The target is a Hedgehog/Intein (Hint) domain-containing protein from Rhodobacterales.

Target sequence: MKRPFQHHGETLNGPLAHGFAVIPDDVNPLPVTTRAVHLGGGGDLKVTFVSGDEVTLQNLASGWHPLRLSKVWQTGTTAAAIVGGW

Starting nanobody, numbered sequentially along the chain: EVQLVESGGGTVQPGGSLRLSCEVSGTSFRIFYMGWDRQAPGKQRELVATITNDGRTSYADSVKGRFAISRDKDKNTVYLEMNNLKPEDTAVYYCDVFAFILSGGEFSHSWGQGTQVTVSS

Predicted structure:
């Protein structure tokens, strides 16, 4: 199974090199897995971690959160202006 | 470096309207979202509205139905139309932008100097 970052020399602990707008979506996963997300507006964030775990992270502050995600759900997410980094 | 220039603040009576604008300029950047925050005296800065680069909007509950955020795609300019203003809307309003700075390869979250909005009878 091919995993992100294993074949490219980048580490999970390095600075973020890429960013994309996150569109919360109950059907589709993220186009790439994140190492962190930025919230323009704080709130609840329903996610699927790279492990497969589905969790609603409640009452997150605005700003950066170190989260390795494969999906951000529309239902259950009240945080706004979400940006993924990897 | 990203620069923000806000305008449109002022004093109005309750029920009045104002339109804020903010022009974003600078060297090589890719905007993820623009928005408006506000800070009333003695309170924490709060998010009022955001608009993503693809046009999705979000609003604080306290302003839904009264405020509208929009943008001019050609000028990197964001607007906040504020209608039916109330005394509790009195605050300094800050334009913000979240972007990736291409020359430095880093994320940047920037705010303007702010524009005062005062709602009083």
């Amino acid at each position: 199974m091919k995993r992100p970052f294993q074949h490219h020399g980048e580490t999970l602990n390095g600075p973020l090199a890429h960013g994309f707008a996150v569109i919360p979506d109950d059907v589709n996963p993220l186009p790439v897995t994140t190492r962190a997300v930025h919230l323009g507006g704080g709130g609840d964030l329903k996610v699927t971690f790279v492990s497969g775990d589905e969790v609603t992270l409640q009452n997150l502050a605005s700003g950066w959160h170190p989260l390795r995600l494969s999906k951000v759900w529309q239902t259950g997410t009240t945080a706004a202006a979400i940006v993924g980094g990897w | 470096e990203v620069q923000l220039v806000e305008s449109g603040g002022g004093t109005v009576q309750p029920g009045g309207s104002l339109r804020l604008s903010c022009e974003v300029s600078g060297t090589s950047f890719r905007i993820f979202y623009m928005g408006w925050d506000r800070q009333a005296p003695g309170k924490q800065r709060e998010l009022v509205a955001t608009i993503t680069n693809d046009g999705r909007t979000s609003y604080a509950d306290s302003v839904k139905g009264r405020f509208a955020i929009s943008r001019d795609k050609d000028k990197n300019t964001v607007y906040l139309e504020m209608n039916n203003l109330k005394p509790e809307d009195t605050a300094v309003y800050y334009c913000d932008v979240f972007a990736f700075i291409l020359s430095g390869g880093e994320f940047s979250h920037s705010w303007g100097q702010g524009t005062q909005v005062t709602v009083s009878s």

Every structure and binding outcome here comes from prediction, and nothing has been measured.

Q: What happens when the nanobody takes the CDR2 mutations T52E and S58R?

A: The pair is predicted to destabilize the complex greatly, so the starting design remains the parent. In the parent, T52 has no steady contact and S58 only grazes the target's A80. The mutations put long, charged side chains in place of small polar ones, but the new design cannot be placed on the target with confidence, so its contacts offer no explanation.

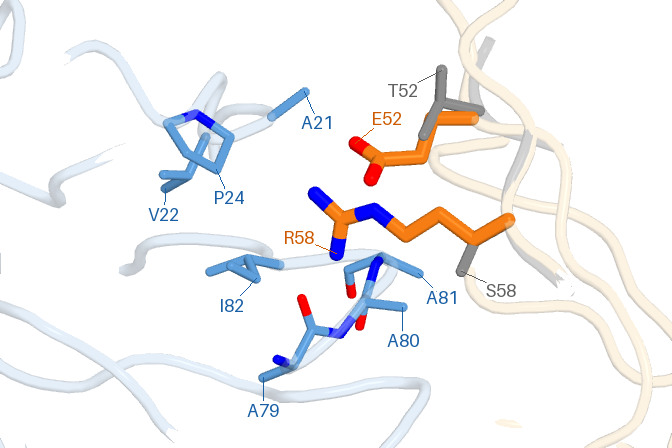
S58R and T52E overlaid on the parent's pose near target A21, V22, A80 and A81, with old side chains gray, new ones orange and target residues blue. Only one of the repeated predictions is pictured each time, with dashes for its possible hydrogen bonds; the text counts only contacts that most of the models share.

Q: How about D54S with S58Y, also in CDR2?

A: This is computed to be highly unfavorable and is dropped. The binder's D54 and S58 only brush target I23 and A80, respectively. Removing a charge at one and adding a ring at the other leaves no reliable pose, so even lightly engaged positions may not be free to vary.

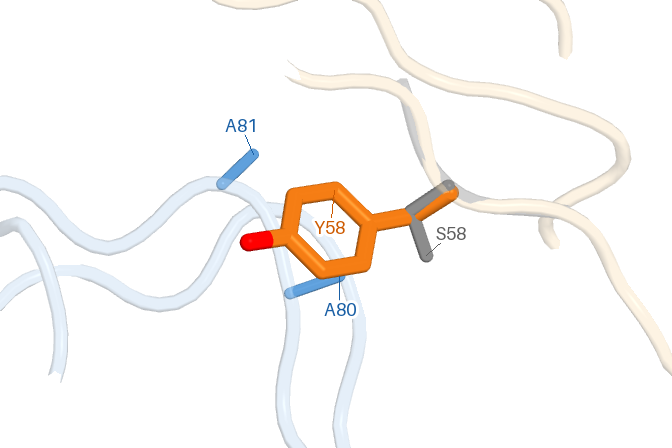
S58Y overlaid on the parent's pose, beside target A80 and A81.

Q: What does Y33W in CDR1 do alongside D54N?

A: The mutations are expected to hurt badly, and the parent stays. Its Y33 hydrogen-bonds to target H38 and rests against H38, G40, A81 and V83. Tryptophan is bulkier and lacks the hydroxyl, so it may fit that patch poorly. With the binding mode now uncertain, though, D54N cannot be cleared.

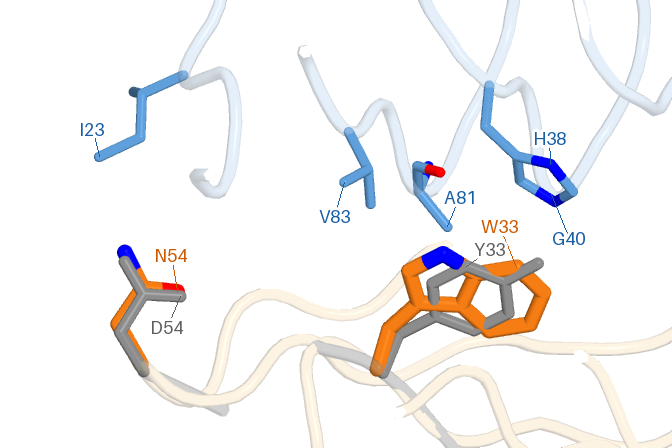
Y33W and D54N overlaid on the parent's pose, with target I23, H38, G40, A81 and V83.

Q: And F32D in CDR1 with F107W in CDR3?

A: A large destabilization is predicted, and neither is kept. The binder's F32 lies on target G19, F20 and V83, while its F107 covers L16, G19 and W64. No dependable pose emerges for the mutant. Burying aspartate against a nonpolar surface is a plausible cost, and the larger ring at 107 could add another.

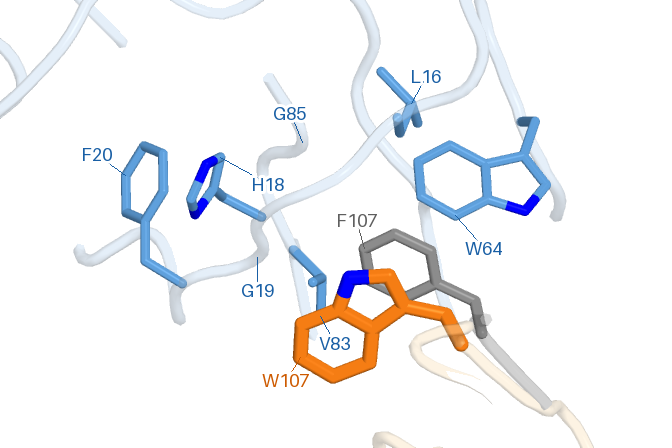
F107W overlaid on the parent's pose, among target L16, G19, W64 and V83.

Q: What if CDR2 carries D54F and R56S?

A: This design is computed to be much less favorable than the parent and is set aside. The binder's R56 leans on I23 in a target loop, which D54 just reaches. Serine gives up arginine's long reach, and a new ring at 54 apparently fails to compensate, though the model is too uncertain to show where either goes.

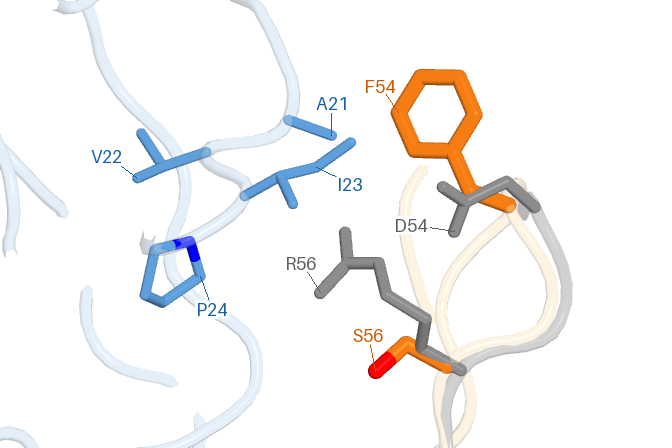
D54F and R56S overlaid on the parent's pose, next to target A21, V22, I23 and P24.

Q: How does R56W fare with F100L in CDR3?

A: Together they are expected to hurt a great deal, so the parent is unchanged. They replace the binder's R56, against target I23, and its F100, which skims target A17. Tryptophan and leucine could both suit such nonpolar neighbors in principle, yet no trustworthy pose results, and the contacts do not say why.

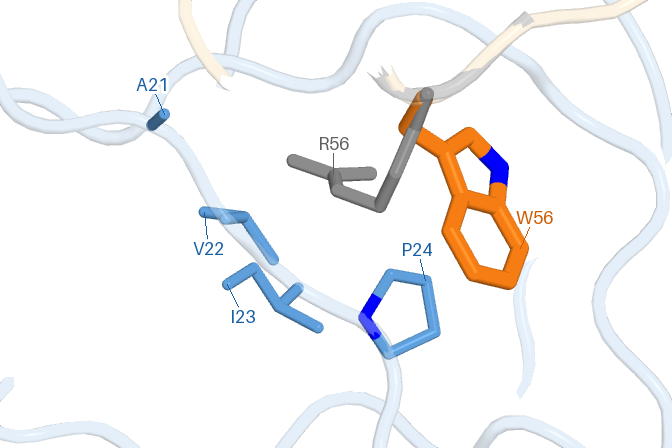
R56W overlaid on the parent's pose, by target A21, V22, I23 and P24.

Q: What about F32W with T50S in CDR2?

A: These are predicted to destabilize the complex severely and are discarded. In the parent, F32 meets target G19, F20 and V83, and T50 sits against target A81. The mutant's placement is unresolved. Tryptophan may crowd the first site, or serine may miss threonine's methyl group at the second.

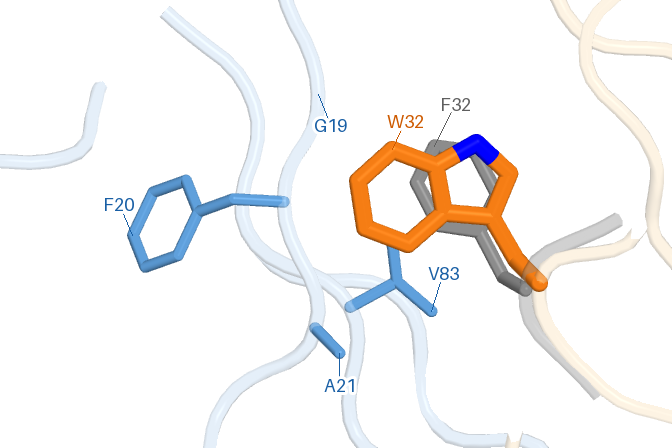
F32W overlaid on the parent's pose, with target G19, F20, A21 and V83.

Q: What comes of pairing T50V with S58R?

A: The combination is computed to be strongly favorable and becomes the parent. Where S58 only grazed target A80, R58 hydrogen-bonds to the target backbone at G41, G42 and T78 and lies against G41 and A80. Arginine's long side chain, tipped with hydrogen-bond donors, suits exposed backbone carbonyls.

The binder's V50 touches target A81 more lightly than threonine did, and its Y33 loses contact with target V83. The new bonds look like the source of the gain, but S58R also appeared in the first design, with T52E. Its effect seems to depend on its neighbors, and neither mutation can take sole credit.

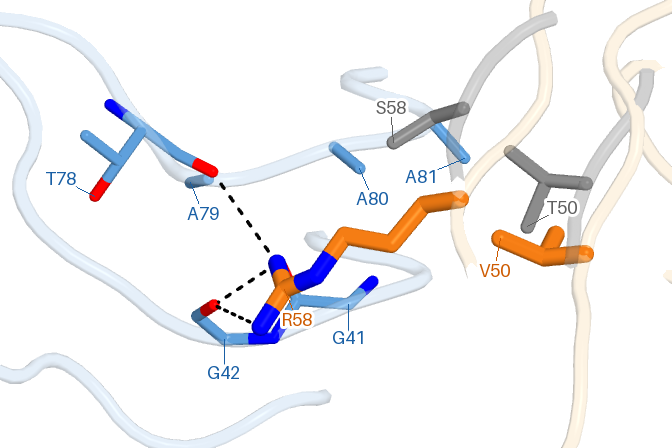
S58R and T50V with target G41, G42, T78, A80 and A81.

Q: From this parent, what do T52E and R58H do?

A: They are predicted to stabilize the complex further, and both are carried forward. The binder's T52 has come to rest on target A81, and E52 keeps that contact. H58 stays against target A80 but gives up arginine's backbone bonds and its contact with target G41. Meanwhile the binder's R56 gains a hydrogen bond to the backbone of target V22 and settles against I23.

CDR2 may simply sit better as a whole. T52E was also in the first design, with different residues at 50 and 58, so its effect too may depend on context.

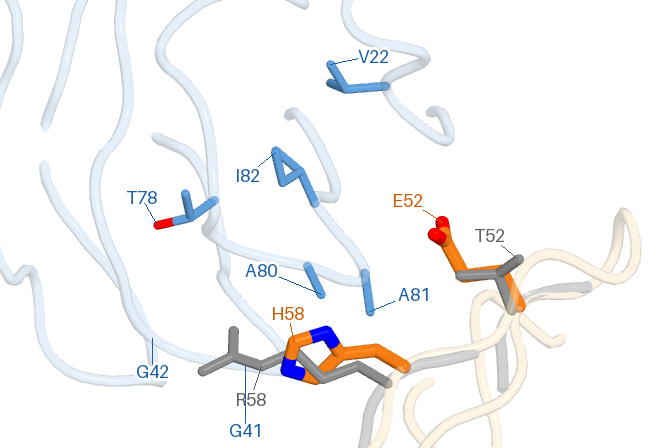
R58H and T52E with target V22, G41, T78, A80 and A81.

Q: What is the effect of R30T in CDR1 with F100P?

A: They are expected to hurt substantially and are not adopted. The parent's R30 hydrogen-bonds to the backbone of target G19, and its F100 now rests on target A17. Threonine may be too short for that bond, while proline removes a ring and constrains CDR3. The design has no convincing pose to distinguish these explanations.

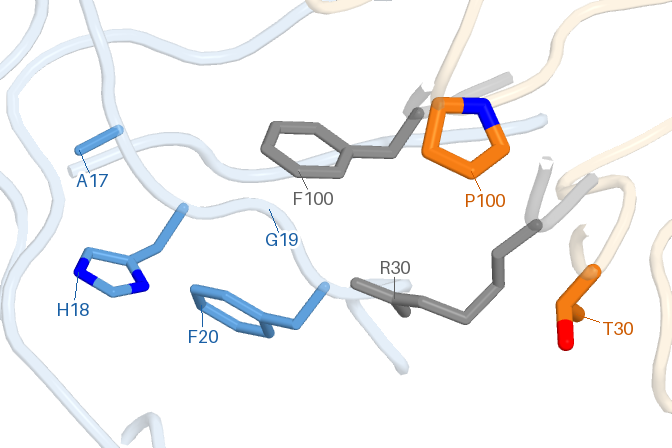
F100P and R30T beside target A17, H18, G19 and F20.

Q: And F98W with F100G, both in CDR3?

A: The result is computed to be very unfavorable, and the parent stands. Its F98 nestles against target H38, W64 and V83, where tryptophan may be too large. Glycine at 100 removes the side chain that met target A17 and could loosen the loop. The prediction no longer settles on a binding mode.

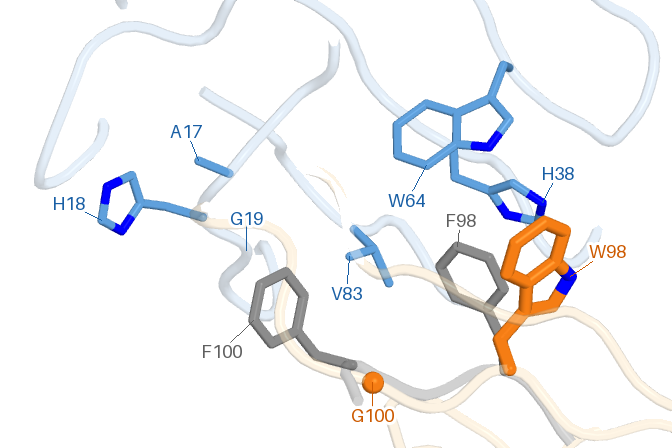
F98W and F100G overlaid on the parent's pose, with target A17, H38, W64 and V83.

Q: What happens with H58S and F107G?

A: The complex is predicted to be greatly destabilized, so both are rejected. The parent's H58 contacts target A80, and its F107 spans target L16, H18, G19 and W64. The mutant cannot be reliably positioned. Serine at 58 was compatible with a pose in the starting design, which makes the lost phenylalanine the likelier cause, though not a proven one.

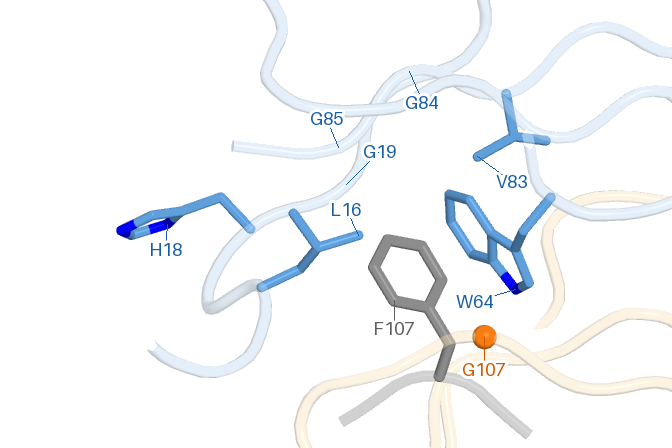
F107G with target L16, H18, G19, W64 and V83.

Q: How does the nanobody respond to R56V plus G105S in CDR3?

A: The pair is expected to hurt considerably and is left behind. The binder's R56 bonded to the backbone of target V22 and lay against I23, whereas V56 makes no lasting contact. S105 brushes target L16, as glycine did, and now A17 too. Valine is short and has no side-chain hydrogen-bond donor, so losing that anchor plausibly accounts for much of the decline.

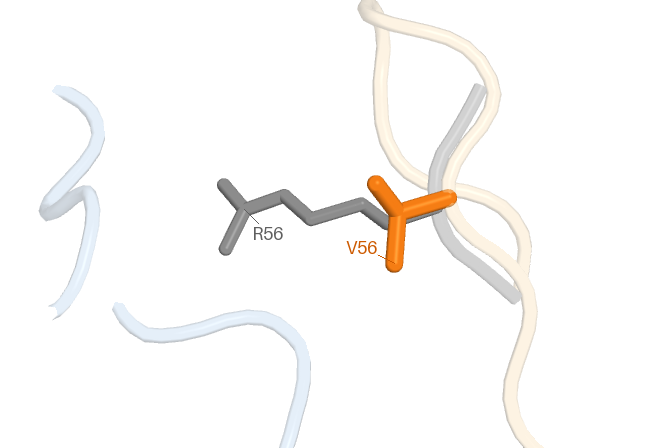
R56V with the parent overlaid on the new pose, and no target residue near enough to be drawn.

Q: What about F32L together with E52I?

A: This is computed to be strongly unfavorable, and the parent is retained. The binder's L32 keeps phenylalanine's target partners, G19, F20 and V83, while I52 contacts target I23 instead of A81. The binder's Y33 and F107 both pick up target V83, but Y33 leaves target H38 and G40, and the binder's R56 loses its bond to target V22. The new nonpolar contacts seem a poor trade for the old arrangement.

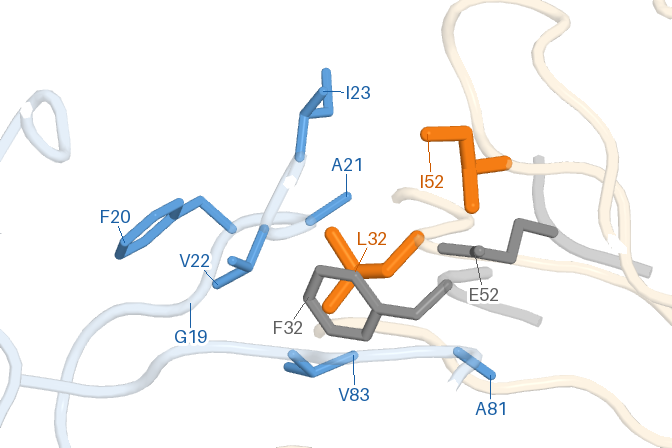
F32L and E52I with target G19, F20, I23, A81 and V83.

Q: Where do F32H and F107M lead?

A: They are predicted to destabilize the complex by a wide margin and go no further. Histidine brings polarity to the binder's contact with target G19, F20 and V83. Methionine replaces a flat ring with a flexible chain at target L16, H18, G19 and W64. Either might weaken packing, but there is no credible pose to inspect.

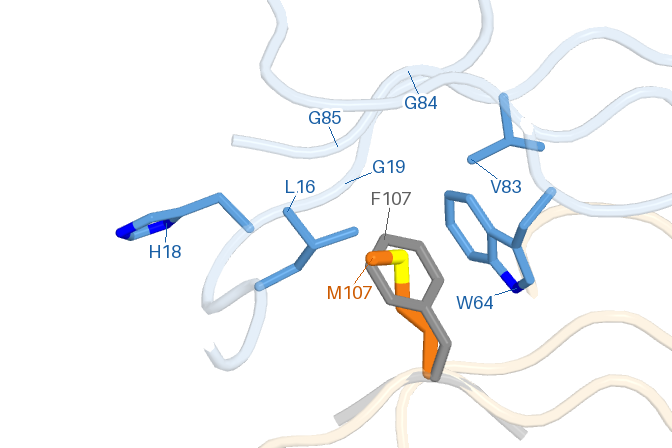
F107M among target L16, H18, G19, W64 and V83.

Q: What do R30Y and F100L do together?

A: They are expected to hurt sharply, and neither is kept. The binder's R30 bonded to the backbone of target G19 and its F100 rested on target A17, but neither Y30 nor L100 holds a steady contact. This stretch of target strand appears to suit arginine's flexible reach and phenylalanine's broad face, though the two losses cannot be weighed separately.

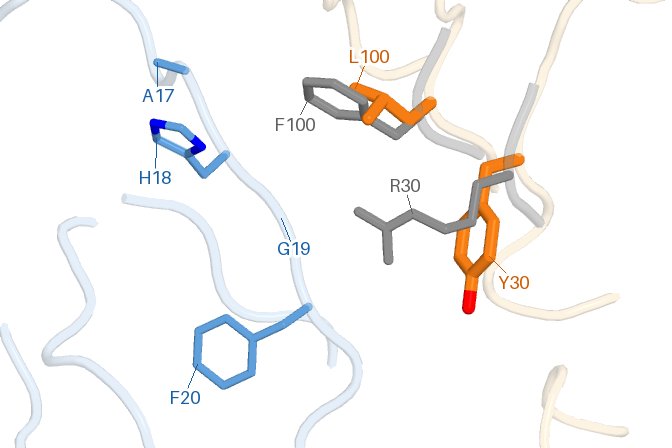
F100L and R30Y alongside target A17, H18, G19 and F20.

Q: How about Y33T with F98I?

A: The design is computed to be far less favorable, so the parent holds. Its Y33 lies against target H38, G40 and A81, and its F98 against H38, W64 and V83. Short, branched side chains probably cannot cover the surface those rings share around H38, and the mutant's pose is uncertain.

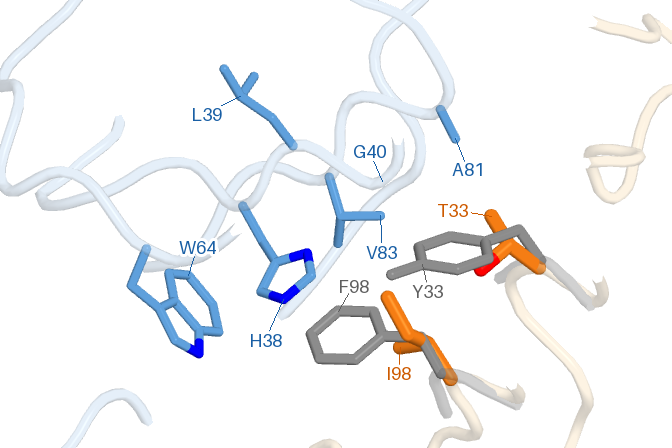
Y33T and F98I overlaid on the parent's pose, with target H38, G40, W64, A81 and V83.

Q: And F98V with G105K?

A: A major destabilization is predicted, and these are not carried forward. Valine may underfill the space that the binder's F98 occupies by target H38, W64 and V83. Lysine adds bulk and charge where the binder's G105 skimmed target L16. Without a secure pose, either could be responsible.

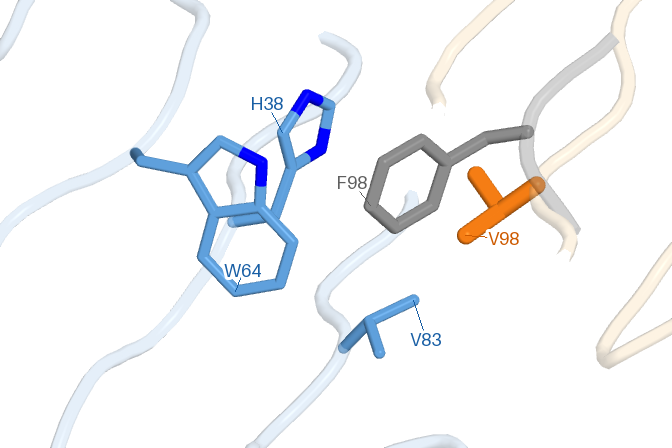
F98V beside target H38, W64 and V83.

The best design overall carries T50V, T52E and S58H. It has a confidently modelled interface and is predicted to be much more favorable than the start.

Final sequence: EVQLVESGGGTVQPGGSLRLSCEVSGTSFRIFYMGWDRQAPGKQRELVAVIENDGRTHYADSVKGRFAISRDKDKNTVYLEMNNLKPEDTAVYYCDVFAFILSGGEFSHSWGQGTQVTVSS

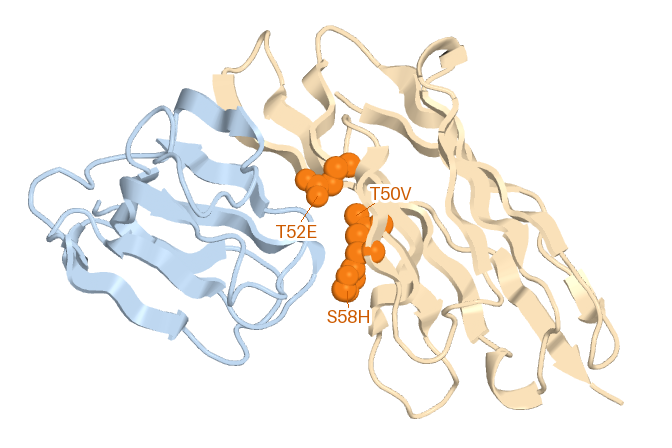
The whole final complex, with the target pale blue, the binder pale orange and side chains that differ from the start as orange spheres.

For this target, the predictions favor aromatic side chains spread across its strands. The binder's F32 covers target G19, F20 and V83; Y33 covers H38, G40 and A81; F98 covers H38, W64 and V83; F100 meets A17; and F107 covers L16, H18, G19 and W64. They also favor arginines at binder positions 30 and 56, long enough to hydrogen-bond to the target backbone at G19 and V22.

The predicted gains come in CDR2, with V50 and E52 against target A81 and H58 against target A80, and these are best treated as a set. The changes to avoid are replacing either arginine and shrinking, enlarging or adding polarity to the aromatics. Every design that tried one fared much worse in the predictions, although the mutations always came in pairs, so the case against any single one remains an inference.